The target is a cupin type-2 domain-containing protein from Chloroflexota.

Target sequence: METMVYPGWRELVTFSTEGPQPQGLLDAEGLKVVVAGLLPGQSIPPHPESLGIFHILEGKGWMTVAGERLAIEAGATVIVPGGVARGLEAQTQLAFMATRVAA

Starting binder sequence: SERFEAFREMKDALIEAMRERSRREYREFLERHPDDEEAQAEARRAHQQKWGELWNLDMDVSITEEELREMIREFERQQ

Modelled complex:
């Protein structure tokens, strides 16, 4: 895997009335990095998954982690251990980078 | 690796097919119920819920090739 410089997240993110669509930066065995967007009121249902790293790039909302609703906003970093259910809900238009790492 | 690349392409194709089926089903429901605002709102929530589930599936780095092939078989059976 070679070093890559990707366009700024604003050039990459997609917002859709249907829901989140990931824009892939890296999709390798056991490792995925994407940029994604949510319009106000859209959500990703809580689901157990591999270790997750989220960087909030724009907006405000909540992450539900193990049933607890945690406020998030641009600049925040959230790290969720593998096996822990997590979901996301946008209060405003929300842009984020998400990384998943297999055990 | 060439094996992982084939896996990734197969997964991407499945997810896109599931997205397209959800779009078609939602659009057809709206056409059958043009004046039923409550039913349309419920259908929209279901479509949005499915979209979020597909995002979770897309992001899942722990899916095995066996699991993916089973998902494809089930998807094709539902045609």
């Amino acid at each position: 895997m070679e070093t890559m410089v990707y366009p700024g997240w604003r050039e990459l993110v997609t917002f859709s009335t249907e829901g989140p669509q990931p824009q892939g930066l890296l999709d390798a065995e056991g490792l995925k990095v994407v940029v994604a967007g949510l319009l106000p009121g859209q959500s990703i249902p809580p689901h157990p998954e591999s270790l997750g790293i989220f960087h909030i790039l724009e907006g405000k909302g909540w992450m539900t982690v193990a049933g607890e609703r945690l406020a998030i906003e641009a600049g925040a970093t959230v790290i969720v251990p593998g096996g822990v259910a997590r979901g996301l809900e946008a209060q405003t238009q929300l842009a984020f980078m998400a990384t998943r790492v297999a055990a | 690796s060439e094996r992982f690349e084939a896996f990734r392409e197969m997964k991407d194709a499945l997810i896109e097919a599931m997205r397209e089926r959800s779009r078609r089903e939602y659009r057809e429901f709206l056409e059958r119920h043009p004046d039923d605002e409550e039913a349309q709102a419920e259908a929209r929530r279901a479509h949005q819920q499915k979209w979020g589930e597909l995002w979770n599936l897309d992001m899942d780095v722990s899916i095995t090739e066996e699991e993916l092939r089973e998902m494809i078989r089930e998807f094709e059976r539902q045609q």

All structures and binding effects described here are computed predictions, not measurements.

Q: Which direction does predicted binding move with the binder substitution Q78E?

A: Nowhere; it stays about flat. Position 78, on helix 3, makes no lasting target contact as glutamine or glutamate. The starting design remains the incumbent, the best so far and the basis for the next variant.

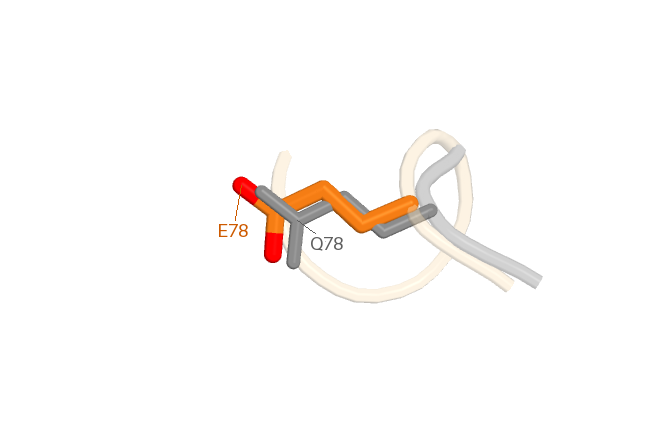
Q78E, with the old side chain gray and the new one orange; target residues, blue in other close-ups, are too distant to appear. The close-ups each come from a single predicted structure, whose polar contacts are dashed; only those that persist from model to model count as bonds in the text.

Q: Does the R19M variant retain less predicted affinity than the incumbent?

A: Yes, it retains less. On helix 1, R19 grazes the target's P20, Q21 and P22, while methionine makes no steady contact. Binder residues W55 and M59 also lose contact with target A98. These small changes do not clearly explain the decline.

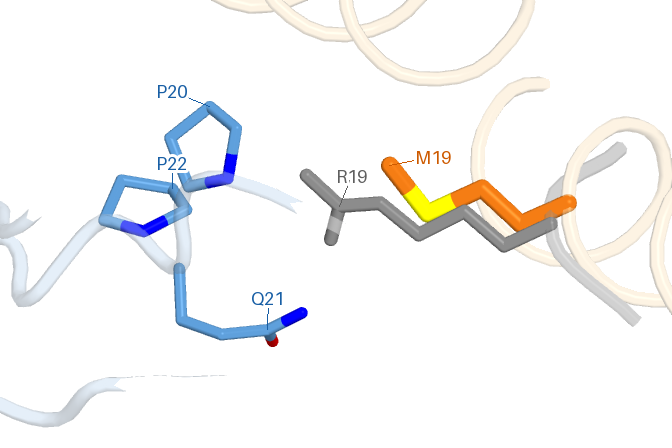
R19M beside target P20, Q21 and P22.

Q: Can you tell me whether F4R improves or worsens modelled binding?

A: Worsens it. F4, on helix 1, rests against target D27, A28 and E29. Arginine forms a salt bridge with D27 and still touches E29, but leaves A28. The ring's broad packing may be worth more here than a charge pair.

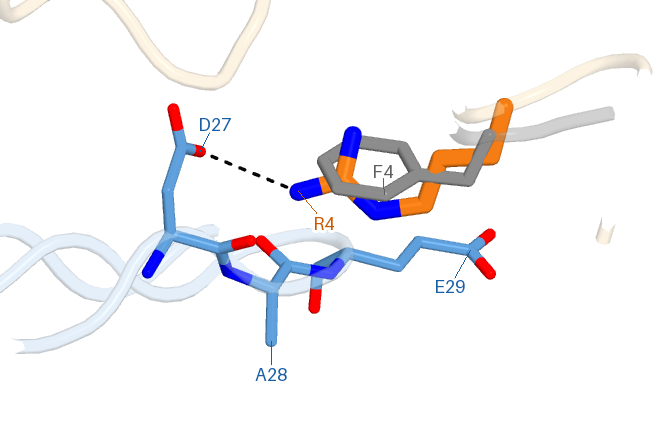
F4R with target D27, A28 and E29.

Q: Which way does computed binding move with W51F?

A: Upward. On helix 2, W51 lies against target loop residues E18, G19 and P20 and hydrogen-bonds to the P20 backbone. Phenylalanine keeps only the E18 contact, while binder D58 gains packing against target P22. The smaller ring may let the helix settle more comfortably. This variant becomes the incumbent.

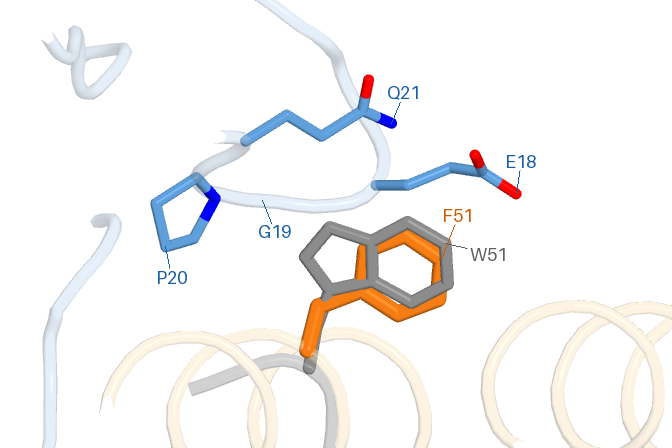
W51F against the target loop from E18 to Q21.

Q: Is the E53Q variant expected to retain less affinity than the incumbent?

A: No, about the same. Either side chain at this helix 2 position only brushes target P45, so the charge seems unimportant. As with any tie, the incumbent stays.

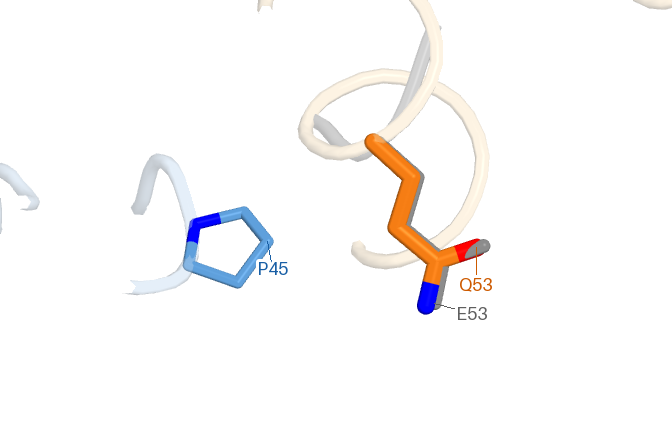
E53Q near target P45.

Q: Does Q49R improve or worsen predicted binding?

A: Neither; it looks neutral. The binder's Q49, on helix 2, has only a glancing contact with target P45, and arginine finds no stable partner.

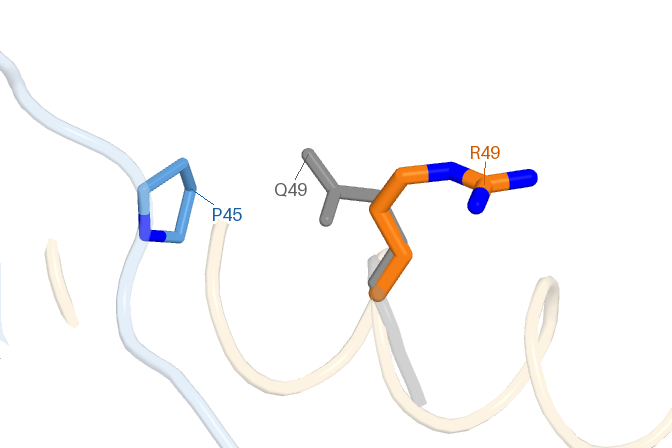
Q49R with target P45.

Q: Which direction does modelled binding take with N56I?

A: Downward. N56, on helix 2, hydrogen-bonds to the backbone of target P45. Isoleucine packs against target I44, P45 and H47, but its side chain cannot make that bond. Binder R8 also loses a hydrogen bond to the backbone of target D27. The added packing apparently fails to repay these losses.

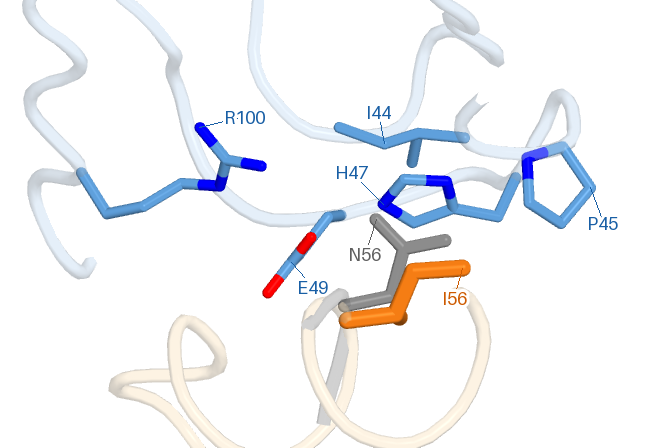
N56I among target I44, P45, H47, E49 and R100.

Q: Does the Q49I variant hold less computed affinity than the incumbent?

A: No, it holds about the same. Isoleucine skims target P45 just as glutamine does, so the more hydrophobic side chain adds no real packing.

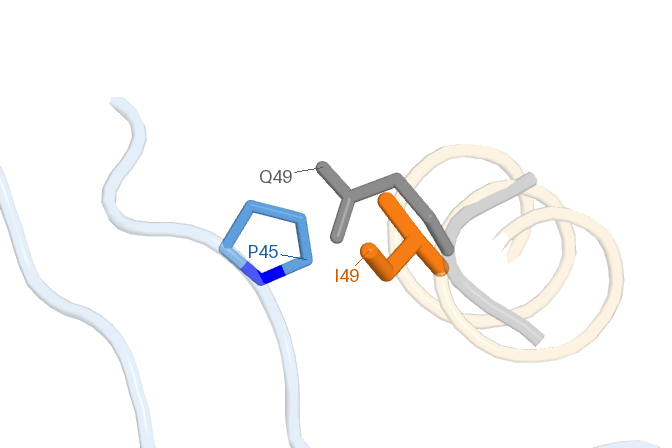
Q49I beside target P45.

Q: Can you tell me whether N56L improves or worsens predicted binding?

A: Worsens it. Leucine touches the target's H47 but gives up the hydrogen bond to the target's P45 backbone. Two differently shaped hydrophobic residues now fall short, suggesting that asparagine's polar amide is what matters.

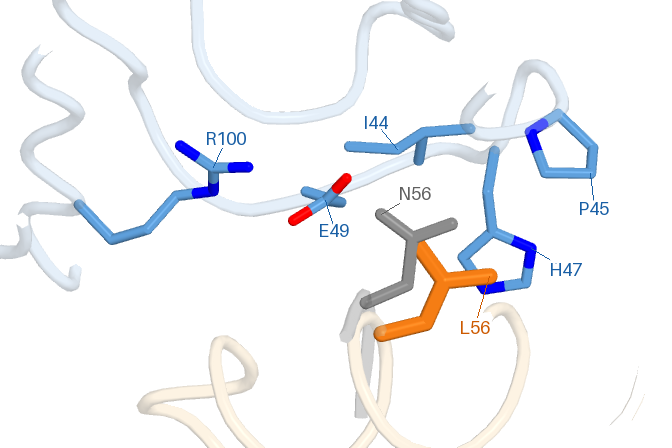
N56L with target I44, P45, H47, E49 and R100.

Q: Which way is binding expected to move with F51L?

A: Sharply downward. Leucine still meets target E18, but the binder's H47, a helical turn away, loses both its hydrogen bond and its packing with E18. Binder W55 also leaves target A98. A flat ring at 51 may support the neighboring contacts in a way leucine cannot.

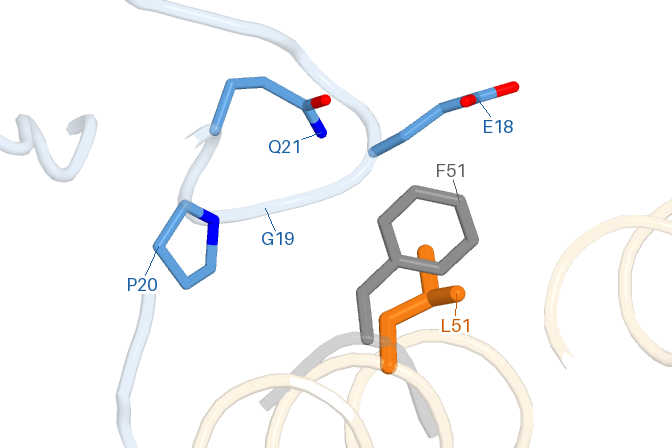
F51L beside target E18, G19, P20 and Q21.

Q: Does the D58Y variant retain less modelled affinity than the incumbent?

A: No, it retains about the same. At this helix 2 position, tyrosine trades aspartate's salt bridge with target K32 for packing against K32 and V34. The contact with target P22 and the hydrogen bond from the binder backbone to K32 both survive. Gain and loss seem to cancel.

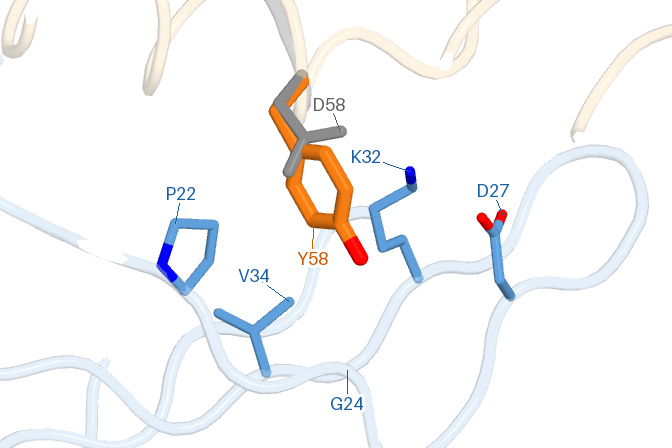
D58Y with target residues including P22, K32 and V34.

Q: Is V61D predicted to improve or worsen binding?

A: Neither; it looks neutral. V61, in the loop after helix 2, nestles against target G30, L31, K32, R100, V101 and A102. Aspartate keeps only the R100 packing but adds a salt bridge to it and a hydrogen bond to target S50. Binder D60 also gains a hydrogen bond to target H47. Polar contacts appear to compensate for the lost packing.

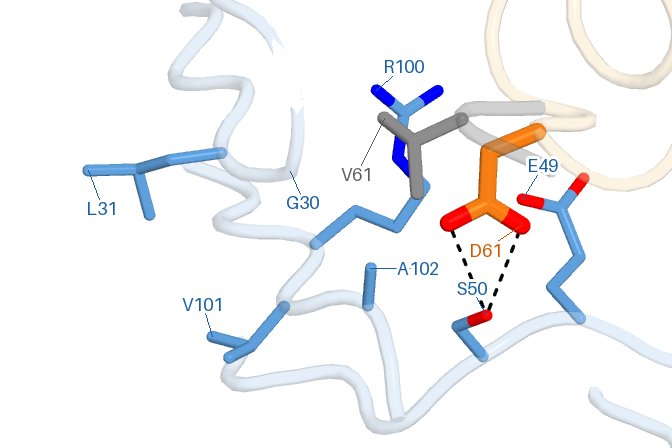
V61D amid target residues including G30, L31, S50 and R100.

Q: Which direction does computed binding move with R19Q?

A: Nowhere much. In the incumbent, R19 only grazes target P22, and glutamine lets that contact go. Arginine therefore seems dispensable here, although methionine fares worse in the starting design.

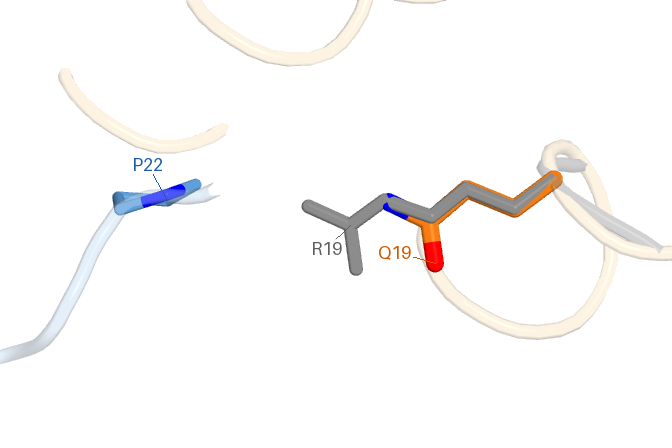
R19Q near target P22.

Q: Does the F51E variant keep less predicted affinity than the incumbent?

A: Yes, far less. Glutamate still touches target E18, but puts a negative charge beside it where there was a neutral ring. Binder H47 loses its packing against E18, and binder Q48 its hydrogen bond to the backbone of target T17. Repulsion probably contributes, though the leucine result suggests that losing the ring is already costly.

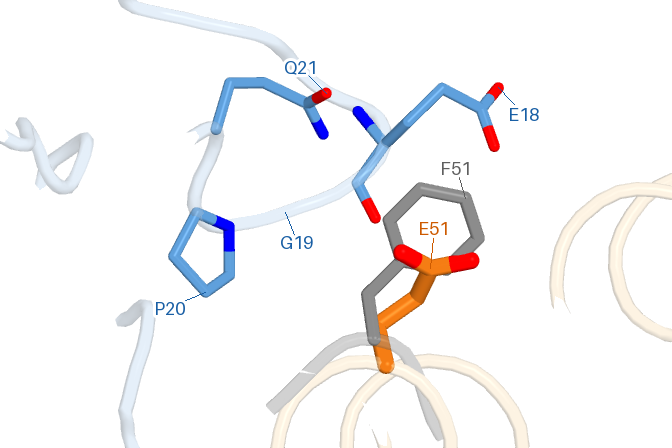
F51E against target E18, G19, P20 and Q21.

Q: Can you tell me whether D60E improves or worsens computed binding?

A: Neither; it comes out about even. The longer side chain in this binder loop reaches a hydrogen bond with target S50, but remains close to the like charge of target E49. Binder N56 gains contact with E49 while binder D58 leaves target P22, with no evident net benefit.

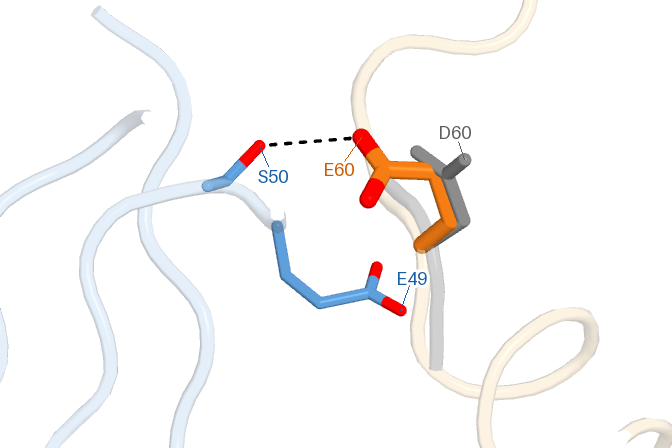
D60E with target E49 and S50.

Q: Which way does predicted binding move with M59Q?

A: Downward. M59, on helix 2, lies across target strand residues K32, V34, A98 and R100. Glutamine loses A98, and binder W55, D58 and V61 also shed packing. A polar amide probably suits this surface less, since valine, alanine and the carbon stems of lysine and arginine are nonpolar.

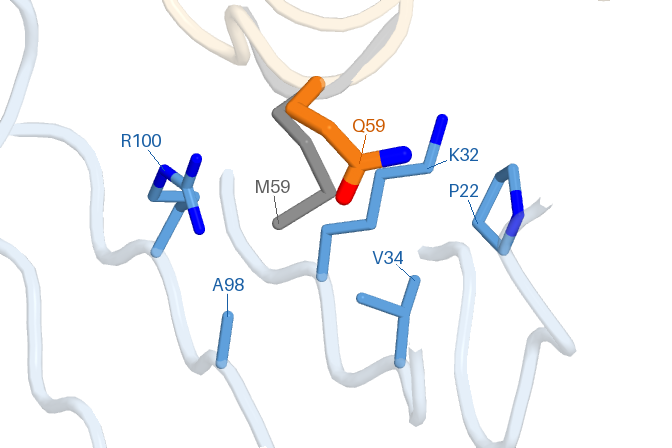
M59Q among target P22, K32, V34, A98 and R100.

Q: Is the Q49A variant expected to retain less affinity than the incumbent?

A: No, roughly the same. Trimming the side chain to a methyl group removes only the faint touch on target P45. Together with the arginine and isoleucine results, this suggests that binder position 49 contributes little.

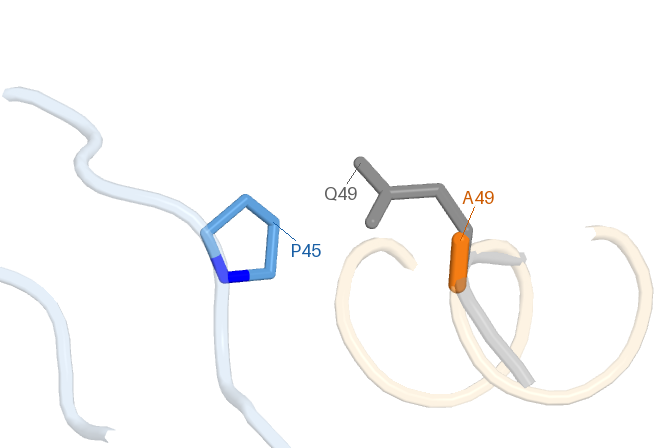
Q49A near target P45.

Q: Does W55F improve or worsen modelled binding?

A: Improves it. W55, on helix 2, sits in a largely hydrophobic site formed by target P20, Q21, P22, A36, I44, F96 and A98. Phenylalanine gives up Q21 and A98, gains target V34 and keeps the rest. The smaller, wholly nonpolar ring may fit better, and contact with A98 from this position appears unnecessary. This variant becomes the incumbent.

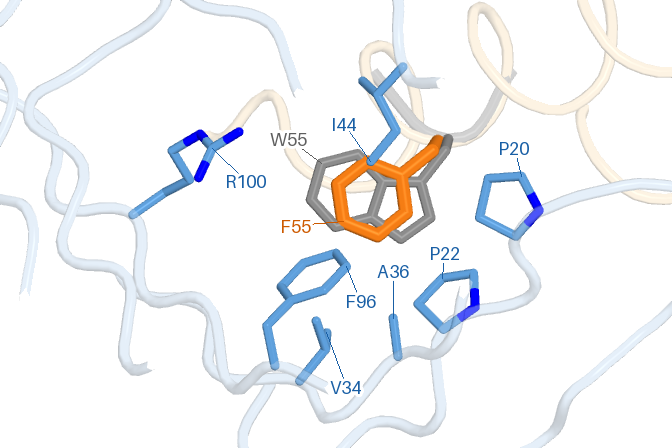
W55F with target P20, P22, V34, A36, I44, F96 and R100.

The best design overall carries W51F/W55F. It is predicted to bind far better than the starting design, and its interface is modelled with confidence.

Final binder sequence: SERFEAFREMKDALIEAMRERSRREYREFLERHPDDEEAQAEARRAHQQKFGELFNLDMDVSITEEELREMIREFERQQ

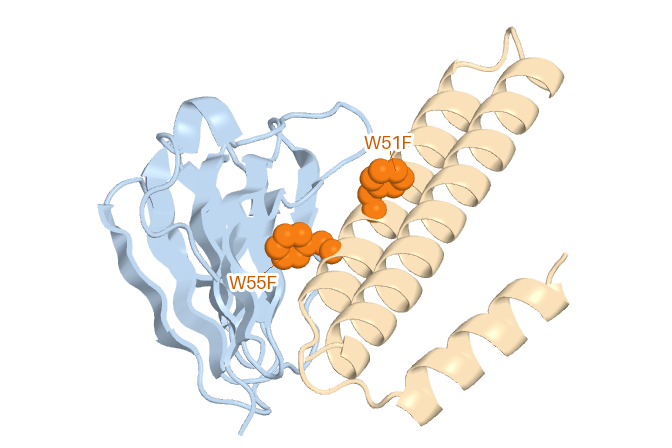
The final complex, with the target pale blue, the binder pale orange and the W51F/W55F side chains as orange spheres.

For this target, the predictions favor an interface built around binder helix 2, with phenylalanine preferred over tryptophan at both 51 and 55. In the final model, F51 lies against target E18, G19 and Q21, and F55 occupies the hydrophobic site around target V34, I44 and F96. They also favor asparagine at 56 to bond with the target's P45 backbone, nonpolar methionine at 59 over target V34 and A98, and, on helix 1, phenylalanine at 4 against target D27 to E29. Binder R23, H47 and Q48 add polar contacts around target T17 and E18, though no variant tests them directly.

Binder positions 58 and 61 accept either packing or a salt bridge, and 49, 53, 60 and 78 tolerate the substitutions tried. The choices to avoid, by these predictions, are arginine at 4, methionine at 19, aliphatic side chains at 56, glutamine at 59 and, above all, leucine or glutamate in place of the aromatic ring at 51.